The starting design is an antibody Fv, with heavy (HC) and light (LC) chains, set against a lamin tail domain-containing protein from a Candidatus Bathyarchaeota archaeon.

Target: MTMNSYRINNPTNVTLNLMNPGSVAVALIAYHVKDSSGDQYANGNWSGPSIAPGAAISINIVIDGTAFTFHAGMYYTVEIVTLHRYFTFTIP

Starting design: VH: QVQLQQWGAGLLKPSETLSLTCGVYGESFNRYHYSWVRQPPGKRLEWIGEISPFGTTFYHPSLKSRVTISLDMSKNQFSLNLTSVTAADTAVYFCARDKPGNIYSPEPWGQGTLVTVSS VL: DIQMTQSPSFVSASVGDRVTITCRASQGDVLGVAWYQQKPGKAPKLVIYAADKLQSGVPSRFSGSGSGTEFTLTISSLQPEDFATYYCQHQYYTLSFGQGTKLEIK

Predicted structure:
């Protein structure tokens, strides 16, 4: 799974455009986010989408803003969790 | 160039705990996944498990009860602990880096460590 | 658990030969397979990923194909450096490896 693009919508919401380059659908079940300081936010109860083979989708990464917020020019790491693997992306 | 170097004890007695460490050099640790793979002498490779920069782990079901993979972000290191070893755990153990993505494609690999469990 | 079965277990071949190695997965829902080359005393080297994608730096005489439960690695014209053991690996679930195919010089 690859990230084609991202957009910071506001301090608690980022859109990721993800692409499934594999040959089987992948269900997304959780995400984790951390800032450059190592402060983390986790959504383990996320009812995420499934991405068909060769397809791209947009997802919203929403945080509660208590540990950190999203700001342009700052670095964040997003982990997307599936049933059997996890994937990590950096912002920018 | 990213390099993985591994270390730990190579000779164990039955019931001891195997403990190996892998150091990551030449690149940031926090965007990649890291895994352990072993190969018993003359046999197939066996994937043991993997860990993310967030500490999220996946383990092979046959080893899950005995294996722990841990991450030390401050040292750019990750480790393998395998408890209650037997002669069946004798193997060359490799650490490996995996790129972010849907497809497991490990590169580079550590140099390998032969672990022998005496009978 | 996913079982990966390779055939043949051994190939005896000459430089310049075309060789095909087969890998079968016990379950269909597969993202693809990887193929590795391993020489004695060395770590495996990735050759093919996602069933048919050539790893950077690997010669174009190597190719992969297949989908579902059946996959192949083909070497179109063997070179002396290609004599090694080859493993397939399921690229999702438990990432299971095949038992290996040893490619020996005739």
């Amino acid at each position: 799974m690859t990230m084609n693009s991202y957009r910071i919508n506001n301090p608690t919401n980022v859109t990721l455009n993800l692409m499934n380059p594999g040959s089987v659908a992948v269900a997304l079940i959780a995400y984790h986010v951390k800032d450059s300081s190592g402060d983390q936010y986790a959504n383990g109860n996320w009812s995420g989408p499934s991405i068909a083979p060769g397809a791209a989708i947009s997802i919203n990464i929403v945080i509660d803003g208590t540990a950190f917020t999203f700001h342009a020019g700052m670095y964040y790491t997003v982990e997307i969790v599936t049933l059997h693997r996890y994937f990590t992306f950096t912002i920018p | 160039q990213v390099q993985l170097q591994q270390w730990g004890a190579g000779l164990l007695k039955p019931s001891e705990t195997l403990s190996l460490t892998c150091g990551v050099y030449g690149e940031s640790f926090n965007r990649y996944h890291y895994s352990w793979v072993r190969q018993p002498p003359g046999k197939r490779l066996e994937w043991i498990g993997e860990i993310s920069p967030f500490g999220t782990t996946f383990y092979h079901p046959s080893l899950k009860s005995r294996v722990t993979i841990s991450l030390d972000m401050s040292k750019n290191q990750f480790s393998l602990n395998l408890t209650s070893v037997t002669a069946a755990d004798t193997a060359v153990y490799f650490c490996a880096r995996d790129k972010p993505g849907n497809i497991y494609s490990p590169e580079p690999w550590g140099q390998g460590t032969l672990v022998t469990v005496s009978s | 658990d996913i079982q990966m079965t390779q055939s043949p277990s051994f190939v005896s071949a000459s430089v310049g030969d075309r060789v095909t190695i087969t890998c079968r997965a016990s379950q269909g829902d597969v993202l693809g397979v990887a193929w590795y080359q391993q020489k004695p005393g060395k770590a495996p080297k990735l050759v093919i990923y996602a069933a048919d994608k050539l790893q950077s730096g690997v010669p174009s005489r190597f190719s992969g194909s297949g989908s579902g439960t059946e996959f192949t690695l083909t070497i179109s014209s063997l070179q002396p450096e290609d004599f090694a053991t080859y493993y397939c690996q399921h690229q999702y679930y438990t990432l299971s490896f095949g038992q290996g195919t040893k490619l020996e010089i005739k």

The structures and binding effects described here all come from prediction, not measurement. Numbering is sequential along each chain.

CDR-H2 makes most of the contact. HC F54 lies against target H32, V33, K34, Q40, T77 and E79, while HC S52 and T56 hydrogen-bond to target E79. HC E50 forms a salt bridge with target R85, and HC F58 covers target L83 through Y86. CDR-L3 meets the same loop around target H84.

What happens with HC F54->Y and HC G101->L in CDR-H3?

Prediction: Binding weakens greatly, and the variant cannot be placed reliably. The added hydroxyl may not suit the site that HC F54 fills. However, leucine could also distort the loop at HC G101, which had no steady contact.

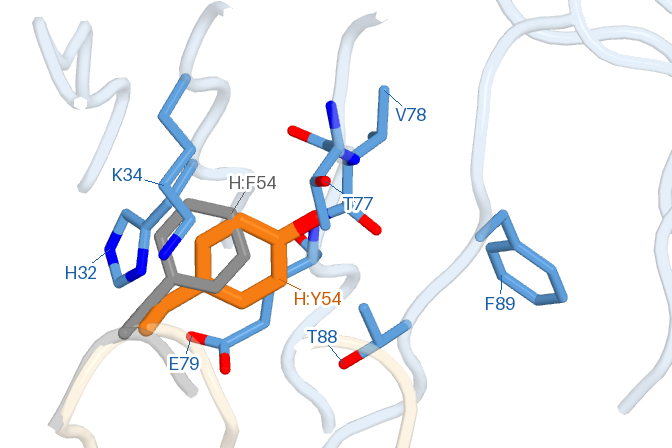
HC F54->Y is overlaid on the earlier pose near target H32, K34 and E79, with the old side chain gray, the new one orange and target residues blue. Here and below, any dashes link polar atoms that lie close in one sampled model; the description keeps to bonds found in a majority of the models.

How does the design fare with HC E50->A and LC L31->T?

Prediction: The pair weakens binding. Alanine loses the salt bridge to target R85 and only grazes target Y86. LC position 31 has no steady contact either way, so the missing acid is the likelier cause.

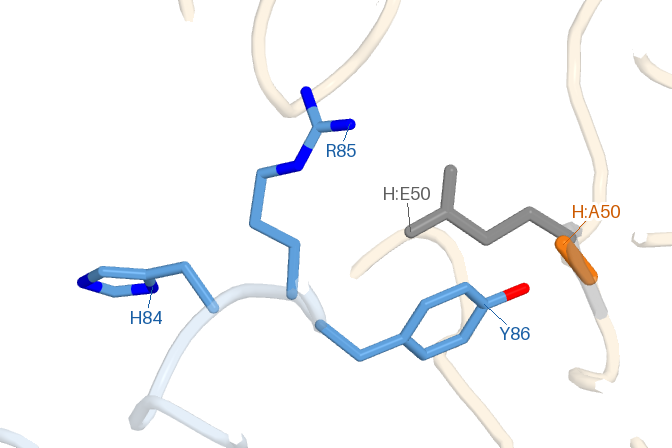
HC E50->A is shown with target H84, R85 and Y86.

What about LC G32->R in CDR-L1 with LC Y92->W in CDR-L3?

Prediction: Binding comes out weaker. LC Y92 hydrogen-bonded to target T82 and lay against H84 and R85, whereas tryptophan meets target M1, P21 and F87. The arginine brushes target P21, and LC D29 reaches target S23. The added bulk may shift the light chain unfavorably.

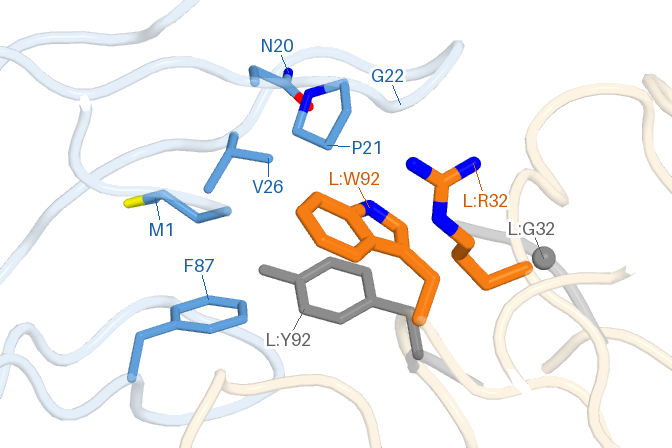
LC Y92->W and LC G32->R appear near target M1, P21 and F87, with the old binder overlaid on the new pose.

What follows from HC P53->Q and LC D29->Y?

Prediction: This step strengthens binding greatly, and both replacements enter the best design so far. Proline offered target K34 only a backbone hydrogen bond. Glutamine both hydrogen-bonds to that lysine and rests against it, and HC N30 adds a backbone bond to it. LC position 29 has no steady contact before or after, so the gain plausibly centers on target K34.

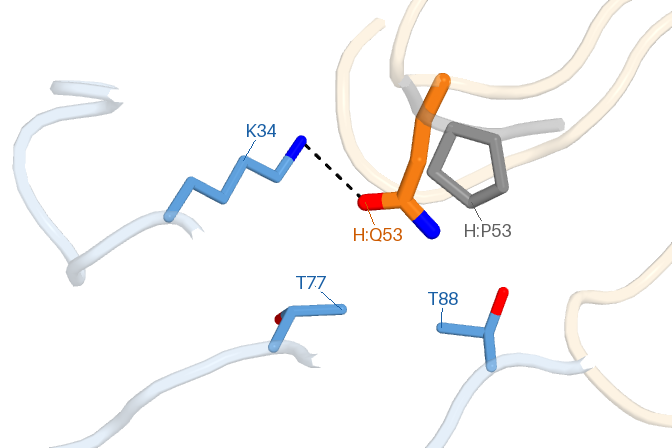
HC P53->Q is shown with target K34, T77 and T88.

How do HC E50->M and HC T56->K affect that design?

Prediction: They weaken binding greatly, leaving no dependable pose. HC E50 lay against target Y86, and HC T56 hydrogen-bonded to target E79 while touching V81 and Y86. Lysine might seem a natural partner for that glutamate, but it may be too long here, and methionine removes the acid near target R85.

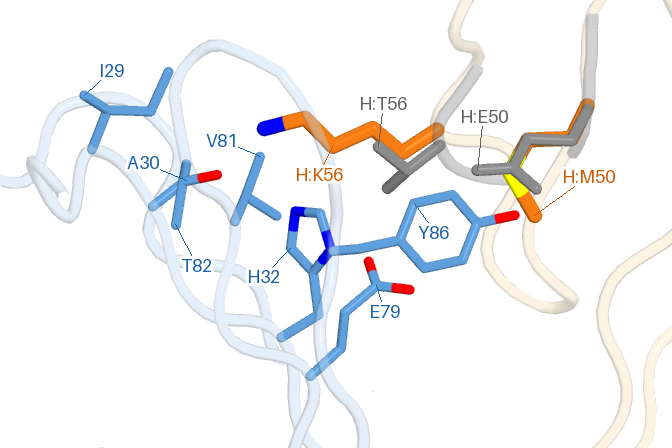
HC T56->K and HC E50->M are overlaid on the earlier pose near target E79, V81 and Y86.

And HC I51->F with HC T56->V?

Prediction: Weaker binding results. Valine has threonine's shape without its hydroxyl, so it keeps target V81 and Y86 and adds H32, but loses the hydrogen bond to E79. Where isoleucine skimmed target Y86, phenylalanine bonds to it through the backbone. These gains, and new packing elsewhere, may not repay the lost bond.

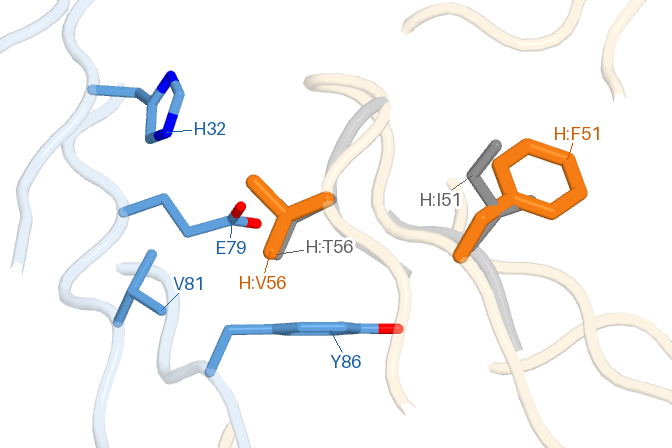
HC T56->V and HC I51->F are shown with target H32, E79, V81 and Y86.

What do HC Q53->F and LC Y93->F do?

Prediction: Binding weakens by a large margin. HC F53 lies against target K34 and T77, but can hydrogen-bond only through its backbone, and HC N30 loses its bond to that lysine. LC position 93 keeps its contact with target H84. Losing the polar grip on the lysine seems the likelier cost.

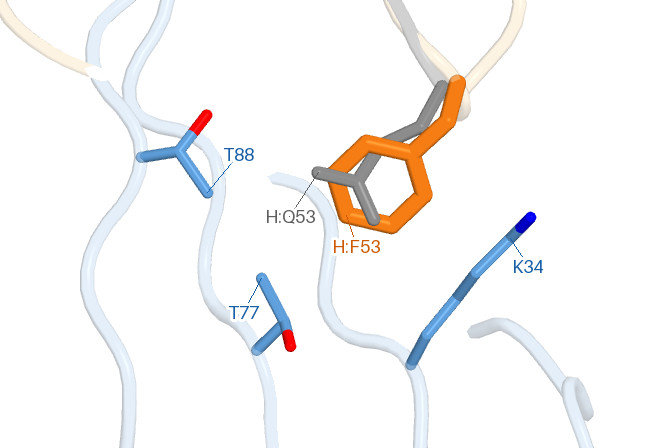
HC Q53->F is shown with target K34, T77 and T88.

Where do HC F58->L and LC Y92->F lead?

Prediction: They lead to weaker binding. Leucine retains target H84, R85 and Y86 but loses L83, suggesting that it covers this loop less well than a broad ring. LC position 92 trades a faint touch on target H84 for contact with R85.

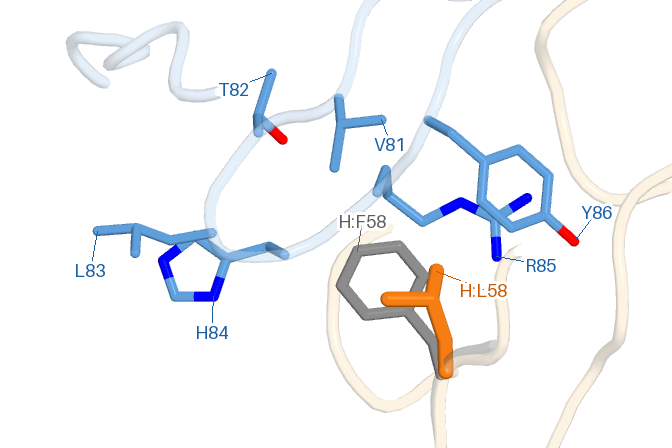
HC F58->L is shown beside target V81 through Y86.

What if HC F54->L accompanies LC Y93->F?

Prediction: Binding is much weaker, and the pose becomes uncertain. Leucine may fail to fill the space the HC F54 ring occupied among target H32, K34 and E79. The replacement at LC Y93, a neighbor of target H84, could also contribute.

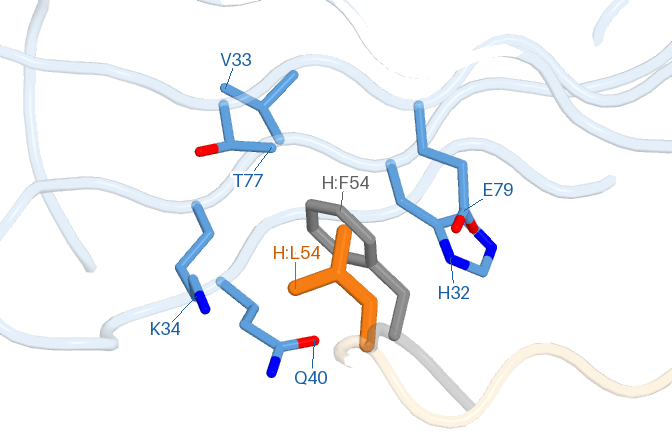
HC F54->L is shown with target H32, V33, K34, Q40, T77 and E79.

What comes of HC N30->V in CDR-H1 and HC F58->Y?

Prediction: Together they weaken binding. Tyrosine adds hydrogen bonds to the backbone of target T82 and R85 but loses contact with L83. Valine gives up the backbone bond that HC N30 made to target K34. New hydrogen bonds need not yield a net gain.

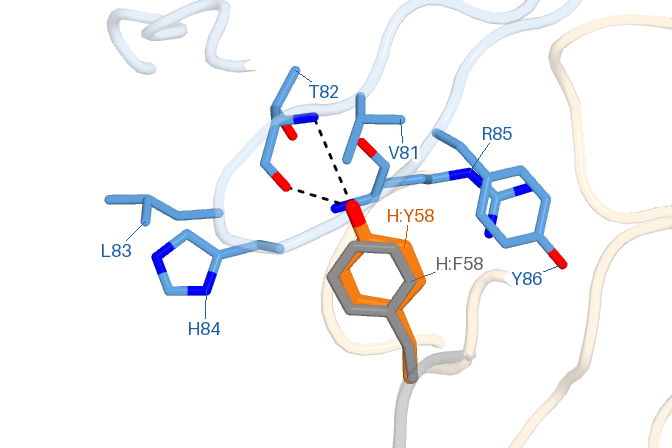
HC F58->Y is shown beside target V81 through Y86.

Suppose HC F54->L is paired with HC T56->I?

Prediction: Binding weakens sharply, with no trustworthy placement. Both original residues touched target E79, and this pair removes the ring from one and the hydroxyl from the other. HC F54->L fares badly with different partners, which implicates it without isolating it.

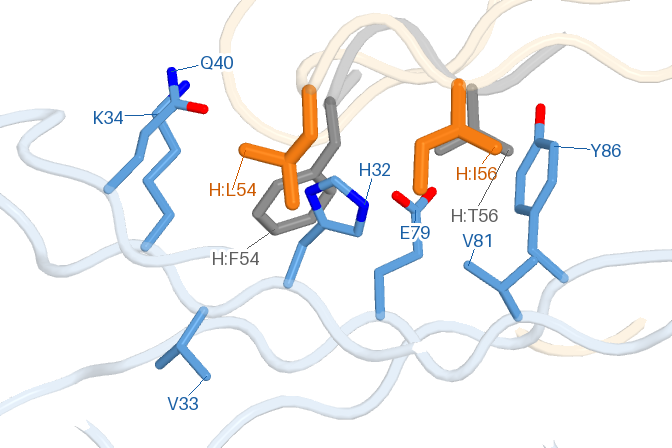
HC F54->L and HC T56->I are shown near target H32, K34, E79 and Y86.

What happens with HC H33->N in CDR-H1 and HC D98->E in CDR-H3?

Prediction: Binding strengthens, and both replacements join the best design so far. Asparagine preserves histidine's contact with target Y86 and hydrogen bond to T88. Aspartate had no steady partner, but glutamate, one carbon longer, hydrogen-bonds to target Y86, so reach may matter. HC F58 also gains target V81, and HC N102 gains target T88.

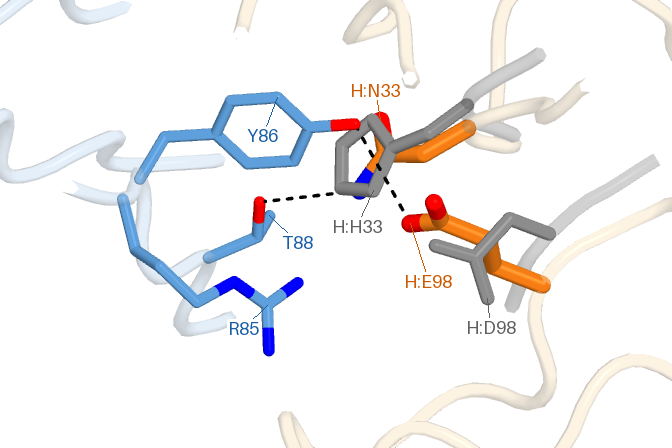
HC H33->N and HC D98->E are shown with target R85, Y86 and T88.

What about HC E50->D with LC Y92->F?

Prediction: The pair strengthens binding and is carried forward. Aspartate keeps the salt bridge to target R85 and contact with Y86, though not glutamate's hydrogen bond to that tyrosine. HC Y104 now meets target R85 and bonds to the Y86 backbone, perhaps because the shorter acid leaves room. LC position 92 goes from grazing target V26 to no steady contact, while LC Y29 reaches target G22.

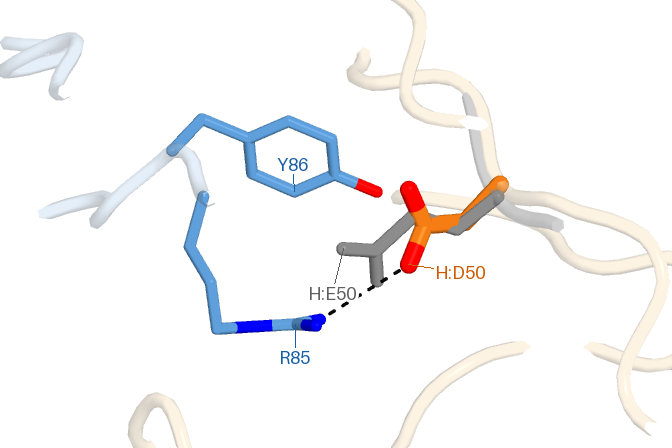
HC E50->D is shown with target R85 and Y86.

How do HC P100->E and HC E107->D fare?

Prediction: Binding stays about the same, and neither replacement is kept. These CDR-H3 positions have no steady target contact before or after.

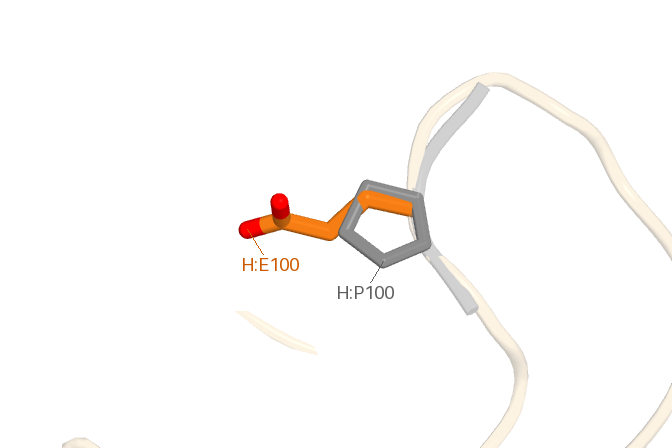
HC P100->E is shown, with no target residue near enough to draw.

And HC F58->H with HC Y104->W?

Prediction: This step weakens binding. The smaller, more polar histidine holds target R85 and Y86 but loses V81, L83 and H84. Tryptophan keeps target R85 but loses Y86, as do HC N33 and E98. New hydrogen bonds from HC D50 and S52 to target Y86 apparently do not compensate.

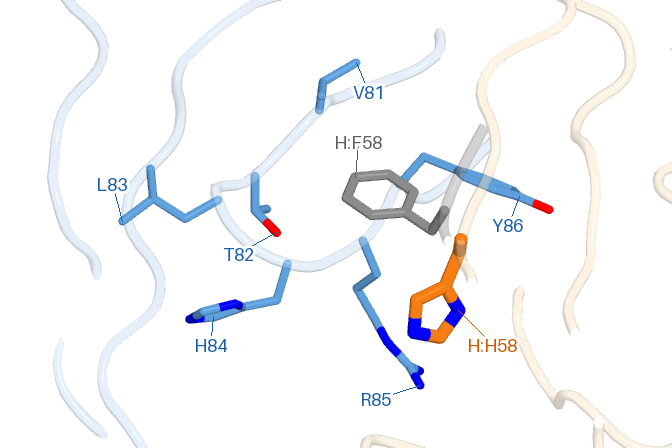
HC F58->H is shown beside target V81 through Y86.

The best design overall carries HC H33->N, E50->D, P53->Q and D98->E, plus LC D29->Y and Y92->F. It has a confidently modelled interface and is predicted to bind far more strongly than the start.

Final design: VH: QVQLQQWGAGLLKPSETLSLTCGVYGESFNRYNYSWVRQPPGKRLEWIGDISQFGTTFYHPSLKSRVTISLDMSKNQFSLNLTSVTAADTAVYFCAREKPGNIYSPEPWGQGTLVTVSS VL: DIQMTQSPSFVSASVGDRVTITCRASQGYVLGVAWYQQKPGKAPKLVIYAADKLQSGVPSRFSGSGSGTEFTLTISSLQPEDFATYYCQHQFYTLSFGQGTKLEIK

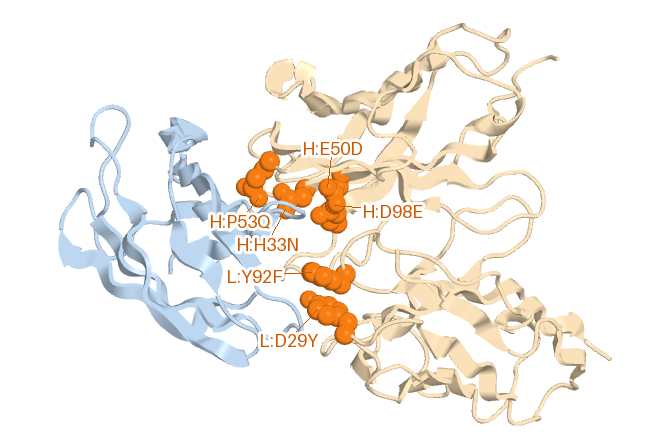
The final complex shows the target in pale blue, the binder in pale orange and side chains changed from the start as orange spheres.

What does this target want from a binder? Because the replacements come in pairs, each preference is an inference. The predictions favor an interface carried by CDR-H2, with phenylalanine at HC 54 against the strands around target H32 and E79, and another at HC 58 across target V81 through Y86. They favor glutamine at HC 53 for target K34, small hydroxyl side chains at HC 52 and 56 for target E79, and an acid, preferably aspartate, at HC 50 for target R85. HC N33, E98 and Y104 complete the polar contacts around target Y86.

The predictions disfavor exchanging either phenylalanine, even for tyrosine or leucine, removing the acid at HC 50, putting nonpolar side chains at HC 53 or 56, or placing lysine at HC 56. Adding bulk at LC 32 and 92 together also looks unfavorable.